The binder covered a largely helical surface of the B box-type domain-containing protein from Deinococcus phoenicis, where exposed hydrophobic side chains lay among charged and polar ones. All structures and outcomes described here were computed, and none was measured.

Target sequence: MPNTPDPTAPAAALCPTCQRPIDDPQTCQDCGKVTCTDCAVYSEDGDYVWCAACGRDALLSSAVHHLTLLREFVEASAHLDTVEAAVRRGPFRHDDLKEAIARRYLASQALEALNPADLTTLIDFLAPEVSRE

Starting design, a 78-residue minibinder: SDKERKLQIYDEIEEILEQYAGYLESFIEELEELIEEGDEDAEEYYEERIENFEEQYETTSKKIIKIIKKKAILKKQN

Predicted structure:
Amino acid sequence: MPNTPDPTAPAAALCPTCQRPIDDPQTCQDCGKVTCTDCAVYSEDGDYVWCAACGRDALLSSAVHHLTLLREFVEASAHLDTVEAAVRRGPFRHDDLKEAIARRYLASQALEALNPADLTTLIDFLAPEVSRE
Amino acid sequence: SDKERKLQIYDEIEEILEQYAGYLESFIEELEELIEEGDEDAEEYYEERIENFEEQYETTSKKIIKIIKKKAILKKQN
């Protein structure tokens, strides 16, 4: 290994987020920026890496998706309530009830597939934790 | 204003979570009634589902409480 430094060699790269030298560069798979391992954001399984900014955007996008699925569940449940009430009042349509039950079931399954922590990221983003220390 | 928009978003999230928690509570009550009717063959399945719904209810309730605290913080920032 050469130990005689080239006097024109550039200085070690600094992490754009924390300003520390980067020992183990991580390349954001969304934007291509290089970051340190301390500032990088990793997917749950660790196979995907983001810089700090892209990671926050990905987490917020996941939280919005979670909220969308919660809204669909609530709407499907309210619709099913309406259809059940109509069934009790008079002639009912088997197809309408079956469709309402299926809609809520599918919404329930979609919610079970989500990371339960996702919505917390959105809640914290709107009023940051700086005031909680 | 930015503050008013954030408060509106929190209100919308809280409303959805409160409605979801209400449905979870209703599901638990329905399952408890089915157990009381004495269907021994399905009791273990109903109890497993109750446990899952109770966990979701607890998690949802914690998020609602967090939103209430966040709204209070935002309202004090004048």

The binder's first helix ran from target Leu126 across Leu67, Leu70 and Phe73 to Asp81, while its second helix lay against target Ile123, Asp124 and Ala127. Each variant was made from, and compared with, the best design so far, called the working design.

## Variant 1: Ile73Leu

The Ile73Leu variant was predicted to bind about as well as the starting design and was not kept. Binder Ile73, late in the second helix, only grazed target Ser131, and leucine made no lasting contact, so there was probably little to lose.

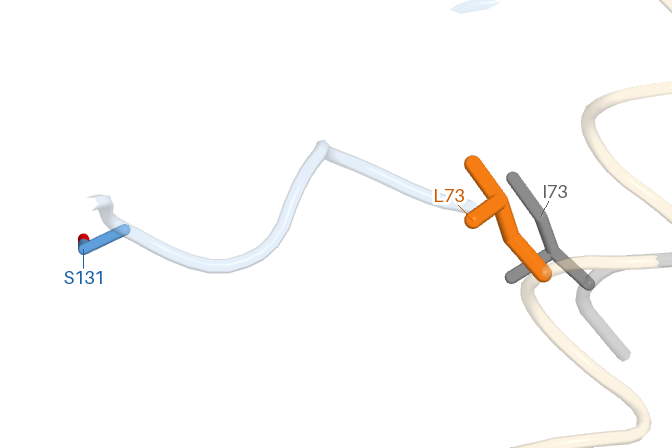
Ile73Leu is shown near target Ser131, with the old side chain gray, the new one orange and the target blue. Here and below, any dashes link polar atoms that lie close in one sampled model; the discussion ignores those that don't recur across predictions.

## Variant 2: Ile16Gln + Lys70Trp

The binder bearing Ile16Gln + Lys70Trp was predicted to stick far worse than the working design. Binder Ile16 had rested against target Leu67, Leu70 and Arg71, while binder Lys70 had formed a salt bridge with target Asp124 and a hydrogen bond to the Ala127 backbone. The variant could not be placed reliably, and losing either the hydrophobic packing or the charge pair could have been responsible.

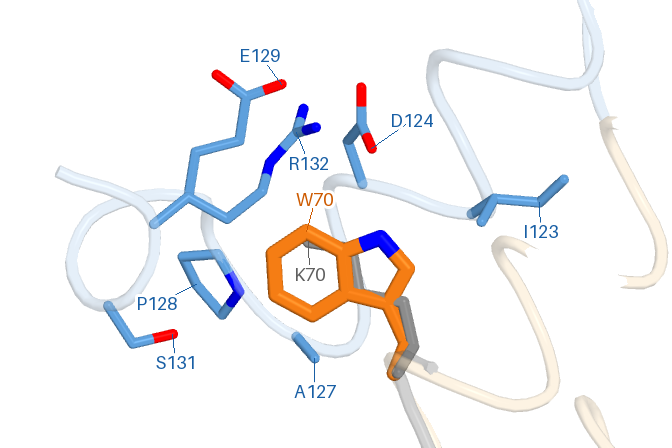
Lys70Trp is overlaid on the earlier pose near target Ile123, Asp124 and Ala127.

## Variant 3: Gln19Phe + Tyr20Asp

With Gln19Phe + Tyr20Asp, the modelled grip was far looser than before. In the binder's first helix, Gln19 had touched target Val74, and binder Tyr20 had covered target Leu70, Phe73 and Leu111. No dependable binding arrangement emerged. Burying a carboxylate in that hydrophobic patch was a plausible cost, although the edits were not separated.

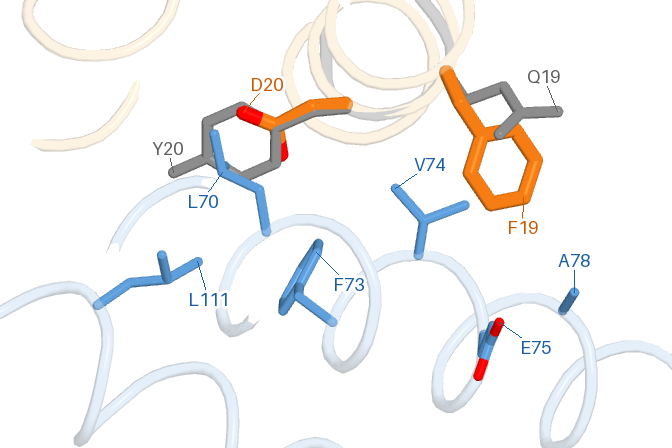
Gln19Phe + Tyr20Asp is overlaid on the earlier pose near target Leu70, Phe73, Val74 and Leu111.

## Variant 4: Lys6Asn + Gln19His

Lys6Asn + Gln19His in the first helix had a roughly neutral influence on predicted binding and was not adopted. Binder Asn6 preserved the packing and backbone hydrogen bond at target Leu126, and binder His19 still met target Val74. Both replacements apparently did the jobs of the originals.

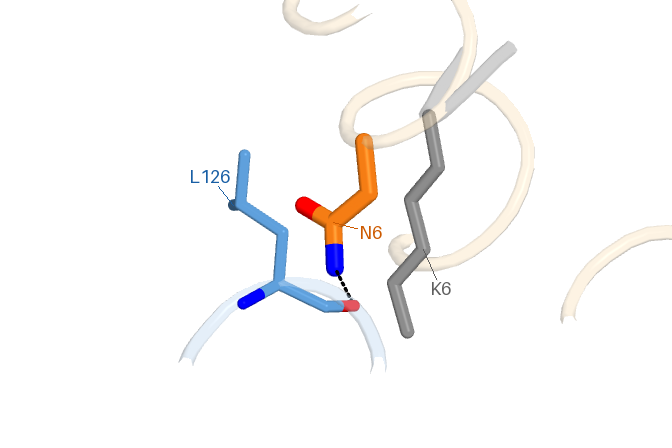
Lys6Asn is shown beside target Leu126.

## Variant 5: Leu17Phe

Against the working design, the Leu17Phe variant was predicted to be much the weaker binder. Leucine had touched target Leu119, and the ring reached Leu70 as well. Despite other gains farther along the first helix, binder Lys6 and Ile9 stopped packing against target Leu126, and binder Tyr10 lost its hydrogen bond to the target Ile123 backbone. The extra bulk may have levered that end of the helix away.

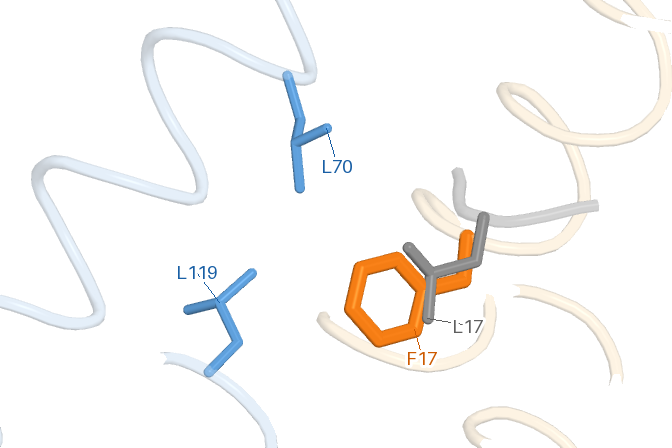
Leu17Phe is shown with target Leu70 and Leu119.

## Variant 6: Tyr20Trp + Lys63Glu

The binder carrying Tyr20Trp + Lys63Glu was computed to adhere far worse, and its position on the target was uncertain. Tryptophan may have been too large for the patch around target Phe73. Alternatively, glutamate could not donate the hydrogen bond that binder Lys63 had made to the target Pro116 backbone.

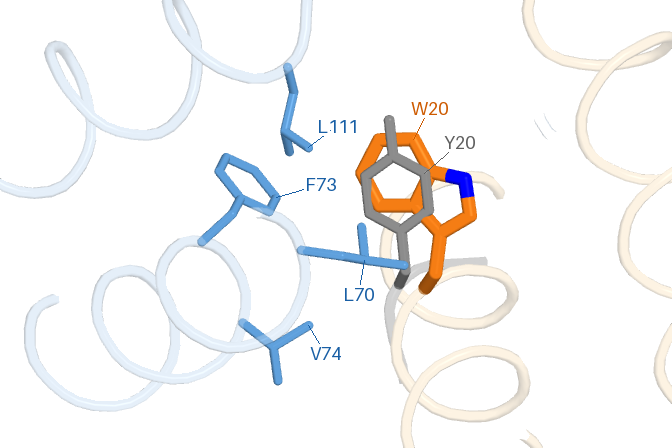
Tyr20Trp is shown with target Leu70, Phe73, Val74 and Leu111.

## Variant 7: Lys6Ile + Tyr23Glu

The Lys6Ile + Tyr23Glu variant's predicted grip was tighter than before, and it became the working design. Binder Ile6 lay against target Leu126, a hydrophobic match, without lysine's hydrogen bond. Binder Glu23 gave up hydrogen bonds to target Ala78 and Asp81 but added Phe73 and Val74 to its Ser77 contact, despite the like charge of Asp81 nearby. Elsewhere, binder Glu30 paired with target Arg104, and binder Arg49 hydrogen-bonded to target Ser108. Neither edit could be credited alone.

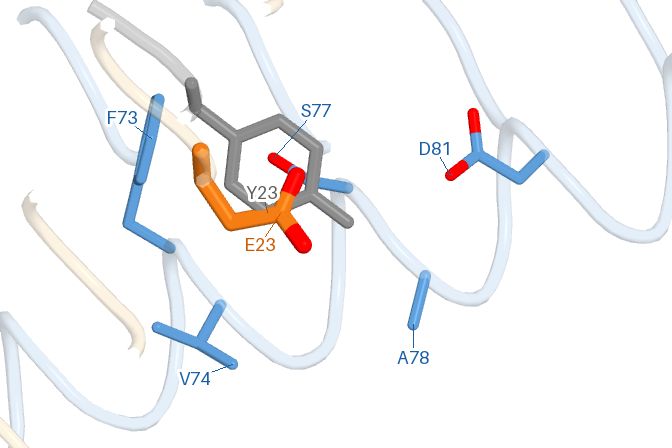
Tyr23Glu is shown with target Phe73, Val74, Ser77, Ala78 and Asp81.

## Variant 8: Leu74Lys

Leu74Lys, near the end of the second helix, strongly disfavored predicted binding. Binder Leu74 had touched target Ala127 in the starting design but had no persistent contact in the working design. The variant gave no reliable complex, a result the contacts did not explain.

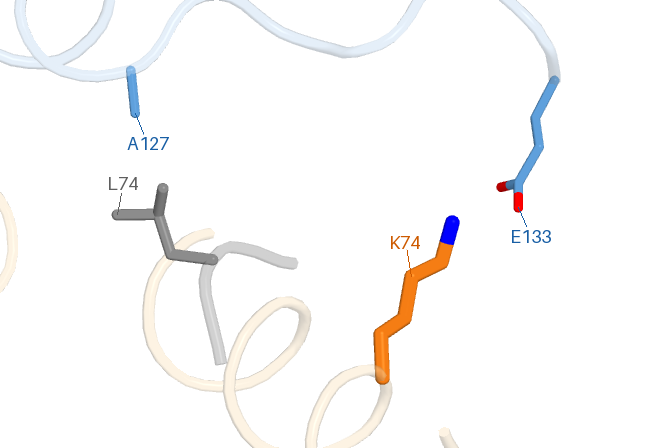
Leu74Lys is overlaid on the earlier pose near target Ala127 and Glu133.

## Variant 9: Ile13Leu + Phe27Ile

The Ile13Leu + Phe27Ile variant was predicted to be a far weaker binder than the working design. Both first-helix positions kept their target partners: Leu67 and Leu119 for position 13, Phe73 and Arg104 for position 27. Contacts shifted elsewhere, including loss of the bond from binder Arg49 to target Ser108. Altered side-chain shape may have spoiled the fit, but the contacts hardly accounted for so large a drop.

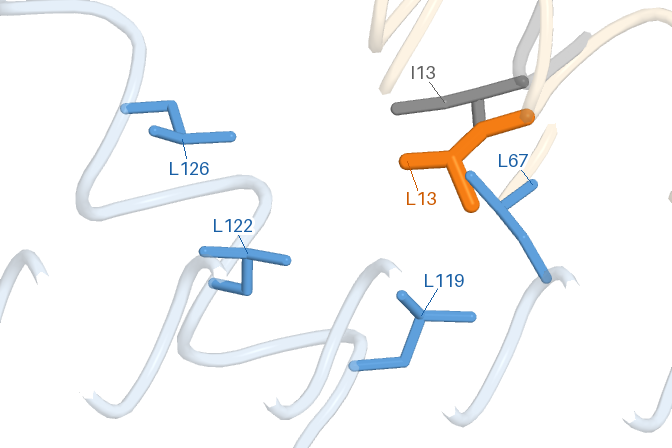
Ile13Leu is shown with target Leu67, Leu119, Leu122 and Leu126.

## Variant 10: Glu23Gln

The binder bearing Glu23Gln was expected to stick far worse than the working design. Glutamate had lain against target Phe73, Val74 and Ser77, whereas glutamine merely brushed Val74 and Ala78. The lost packing apparently outweighed any relief of repulsion from target Asp81, though why so similar a side chain lost it was unclear.

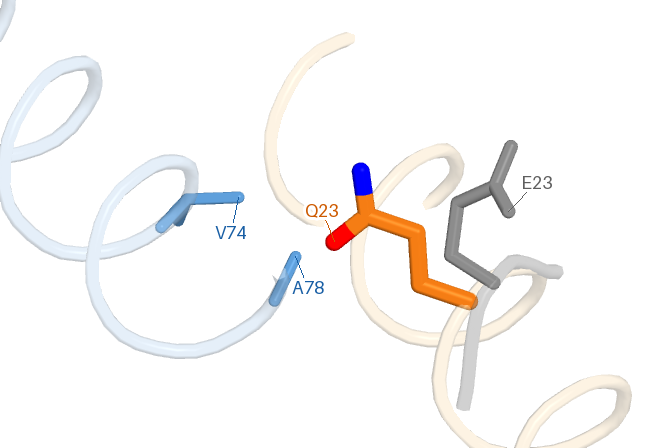
Glu23Gln is shown near target Val74 and Ala78, with the old binder overlaid on the new pose.

## Variant 11: Arg49Thr

Arg49Thr left the computed grip far looser than before. From the second helix, binder Arg49 had hydrogen-bonded to target Ser108 and formed a salt bridge with Glu112. Short, uncharged threonine probably could not replace those links, and the variant had no trustworthy placement.

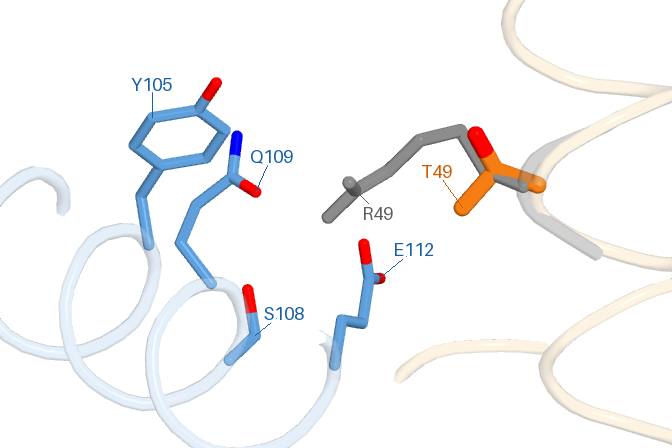
Arg49Thr is overlaid on the earlier pose near target Tyr105, Ser108, Gln109 and Glu112.

## Variant 12: Tyr20Arg + Lys70Asn

Tyr20Arg + Lys70Asn heavily disfavored modelled binding. One edit put a charge where binder Tyr20 had covered target Leu70, Phe73 and Leu111, and the other removed the charge that had paired with target Asp124. Either could explain why no convincing complex appeared.

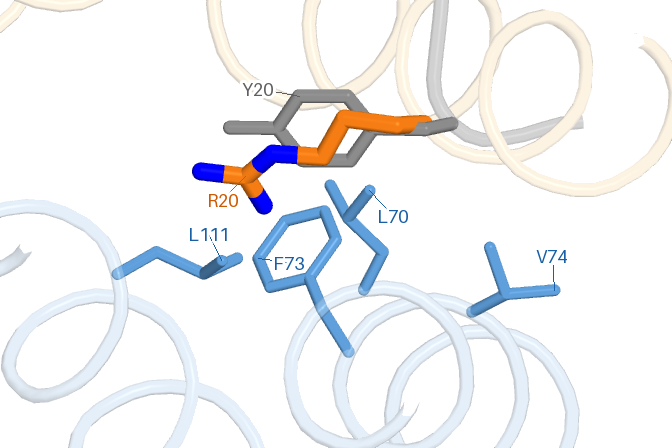
Tyr20Arg is overlaid on the earlier pose near target Leu70, Phe73, Val74 and Leu111.

## Variant 13: Glu30Arg + Phe53Gln

Relative to the working design, the Glu30Arg + Phe53Gln variant was predicted to bind much more weakly. Binder position 30 traded its salt bridge with target Arg104 for one with Glu84. Binder Phe53 had rested on target Ser108, whereas glutamine only skimmed Arg104. Binder Arg49 also lost its links to target Ser108 and Glu112 and sat near the like-charged Arg104, suggesting that the new salt bridge could not offset the wider disruption.

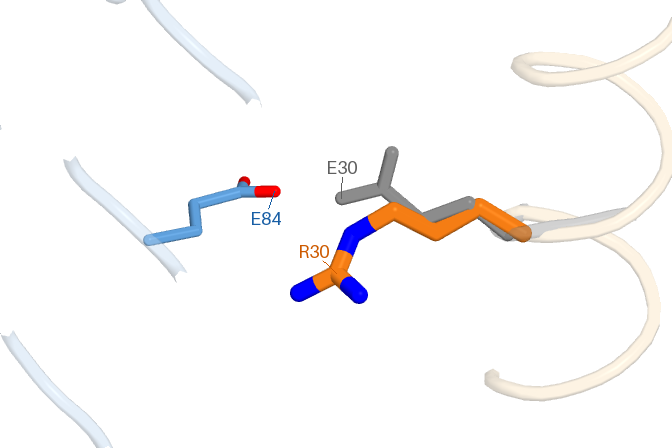
Glu30Arg is shown near target Glu84, with the old binder overlaid on the new pose.

## Variant 14: Phe27Asp + Tyr45Ile

The binder with Phe27Asp + Tyr45Ile was predicted to hold the target far less well, and its bound position was unresolved. Binder Phe27 had leaned on target Phe73 and Arg104, while binder Tyr45 had only lightly touched target Tyr105. Losing the ring at position 27 seemed the likelier cause, but that edit was not tested alone.

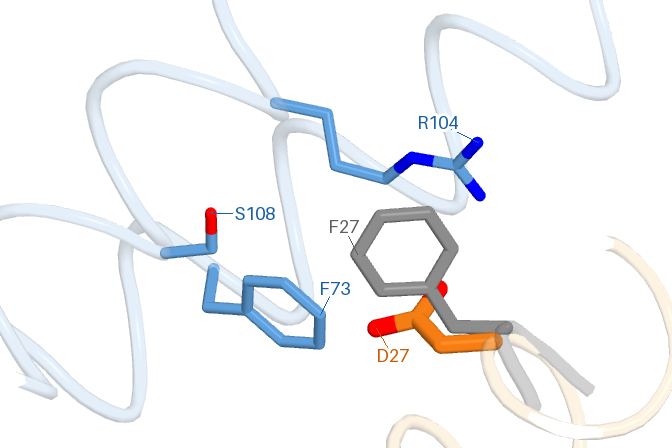
Phe27Asp is overlaid on the earlier pose near target Phe73, Arg104 and Ser108.

## Variant 15: Lys63Gln

Lys63Gln tightened the predicted grip and was carried forward. In the working design, this second-helix lysine had only packed against target Ile123. Glutamine kept that contact and hydrogen-bonded to target Thr120 and the Pro116 backbone, probably helped by an amide that can both donate and accept. Binder Thr59 also gained contact with target Pro116, although binder Ile13 and Leu17 left target Leu119.

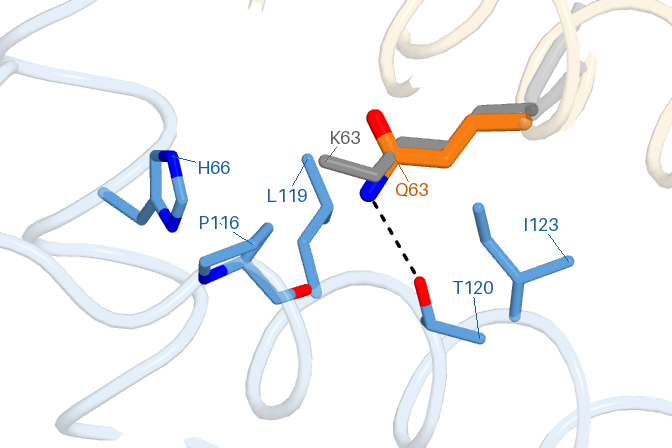
Lys63Gln is shown with target Pro116, Leu119, Thr120 and Ile123.

## Variant 16: Tyr20Phe + Glu23Tyr

Tyr20Phe + Glu23Tyr favored computed binding, and both edits entered the working design. Binder Phe20 covered target Leu70, Phe73 and Leu111 as tyrosine had, with no hydroxyl to accommodate. The restored binder Tyr23 spanned target Phe73, Val74, Ser77 and Ala78 and removed the like charge beside Asp81. Binder Phe53 and Gln56 also engaged target Leu111. A better hydrophobic fit was a plausible reason, with each edit's share unknown.

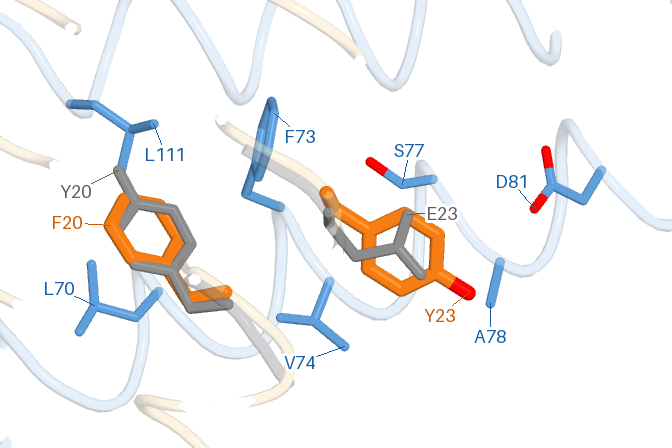
Tyr20Phe + Glu23Tyr is shown with target Leu70, Phe73, Val74, Ser77, Ala78, Asp81 and Leu111.

## Variant 17: Phe20Met + Tyr23Ile

The Phe20Met + Tyr23Ile variant was predicted to be a much weaker binder than the working design. Binder Met20 lacked the contact with target Leu111, and binder Ile23 retained only target Val74 and Ser77. Binder Phe53 also parted from target Leu111. Hydrophobicity alone seemed insufficient, since these side chains covered less of the patch than the rings had.

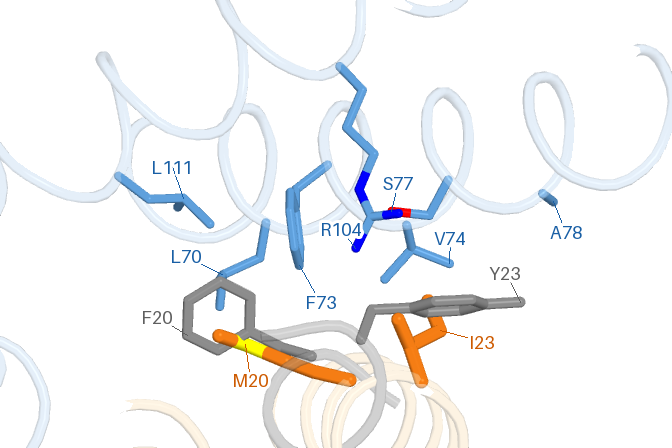
Phe20Met + Tyr23Ile is shown with target Leu70, Phe73, Val74, Ser77 and Leu111.

## Variant 18: Gln77Lys

The binder bearing Gln77Lys was predicted to stick about as well as the working design, which was retained. This binder loop residue grazed target Val130 before the edit, and Glu129 and Val130 afterward. It was probably too peripheral for the added charge to matter.

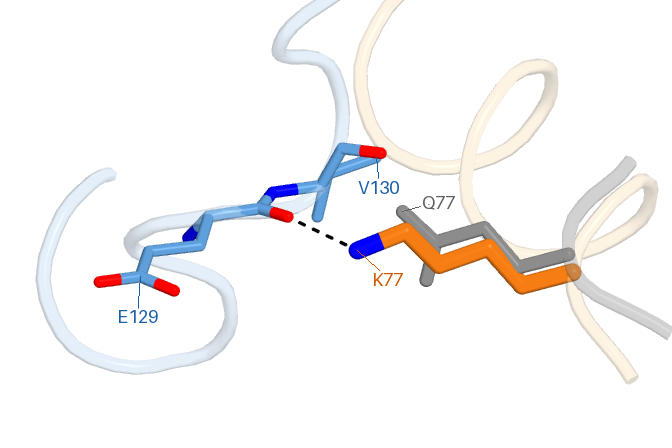
Gln77Lys is shown near target Glu129 and Val130.

## Variant 19: Phe53His

With Phe53His, the modelled grip was about as tight as before, and the edit was not kept. Histidine at this second-helix position still lay against target Ser108 and Glu112, losing Leu111 but adding a hydrogen bond to Glu112. The polar gain may have balanced the hydrophobic loss.

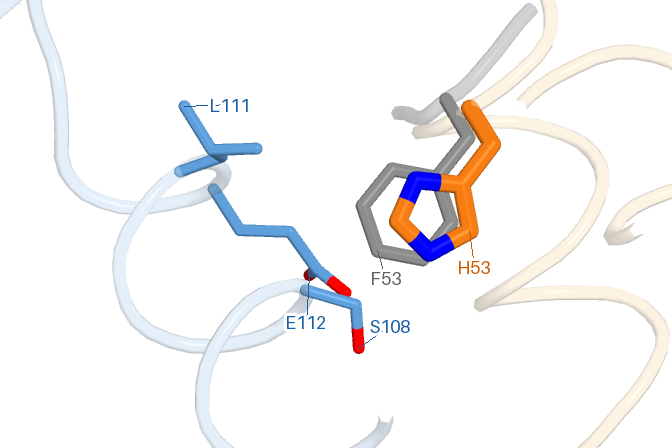
Phe53His is shown with target Ser108, Leu111 and Glu112.

## The final design

Variant 16 was the best overall, with a confidently modelled interface and far better predicted binding than the starting design. It differed from the start by Lys6Ile + Tyr20Phe + Lys63Gln, position 23 having returned to tyrosine.

Final sequence: SDKERILQIYDEIEEILEQFAGYLESFIEELEELIEEGDEDAEEYYEERIENFEEQYETTSKQIIKIIKKKAILKKQN

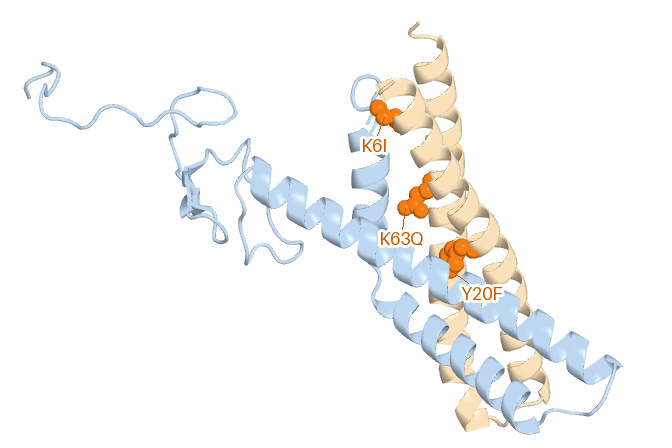
The final complex is shown with the target pale blue, the binder pale orange and the side chains of Lys6Ile + Tyr20Phe + Lys63Gln as orange spheres.

## What the target wants from a binder

The predictions favored an aromatic center on the binder's first helix, with Phe20, Tyr23 and Phe27 together covering target Leu70, Phe73, Val74 and Leu111. Glutamate also served at position 23, where it too reached target Phe73. Binder Ile6, Tyr10 and Ile13 extended the hydrophobic contact to target Leu126, Ile123 and Leu67.

Around this center, the predictions favored matched polar partners. Single edits supported a long cation at binder position 49 for target Ser108 and Glu112, and an amide at binder position 63 for target Pro116 and Thr120. Salt bridges from binder Glu30 to target Arg104 and from binder Lys66 and Lys70 to target Asp124 were present but never tested alone. Binder position 53 accepted either ring tried, and positions 6, 19, 73 and 77 tolerated some change.

The predictions argued against phenylalanine at binder position 17, glutamine at 23, threonine at 49 and lysine at 74. Less certainly, because the edits came in pairs, they disfavored a charge or tryptophan at 20, loss of the ring at 20 or 27, and removal of the complementary charges at 30 and 70.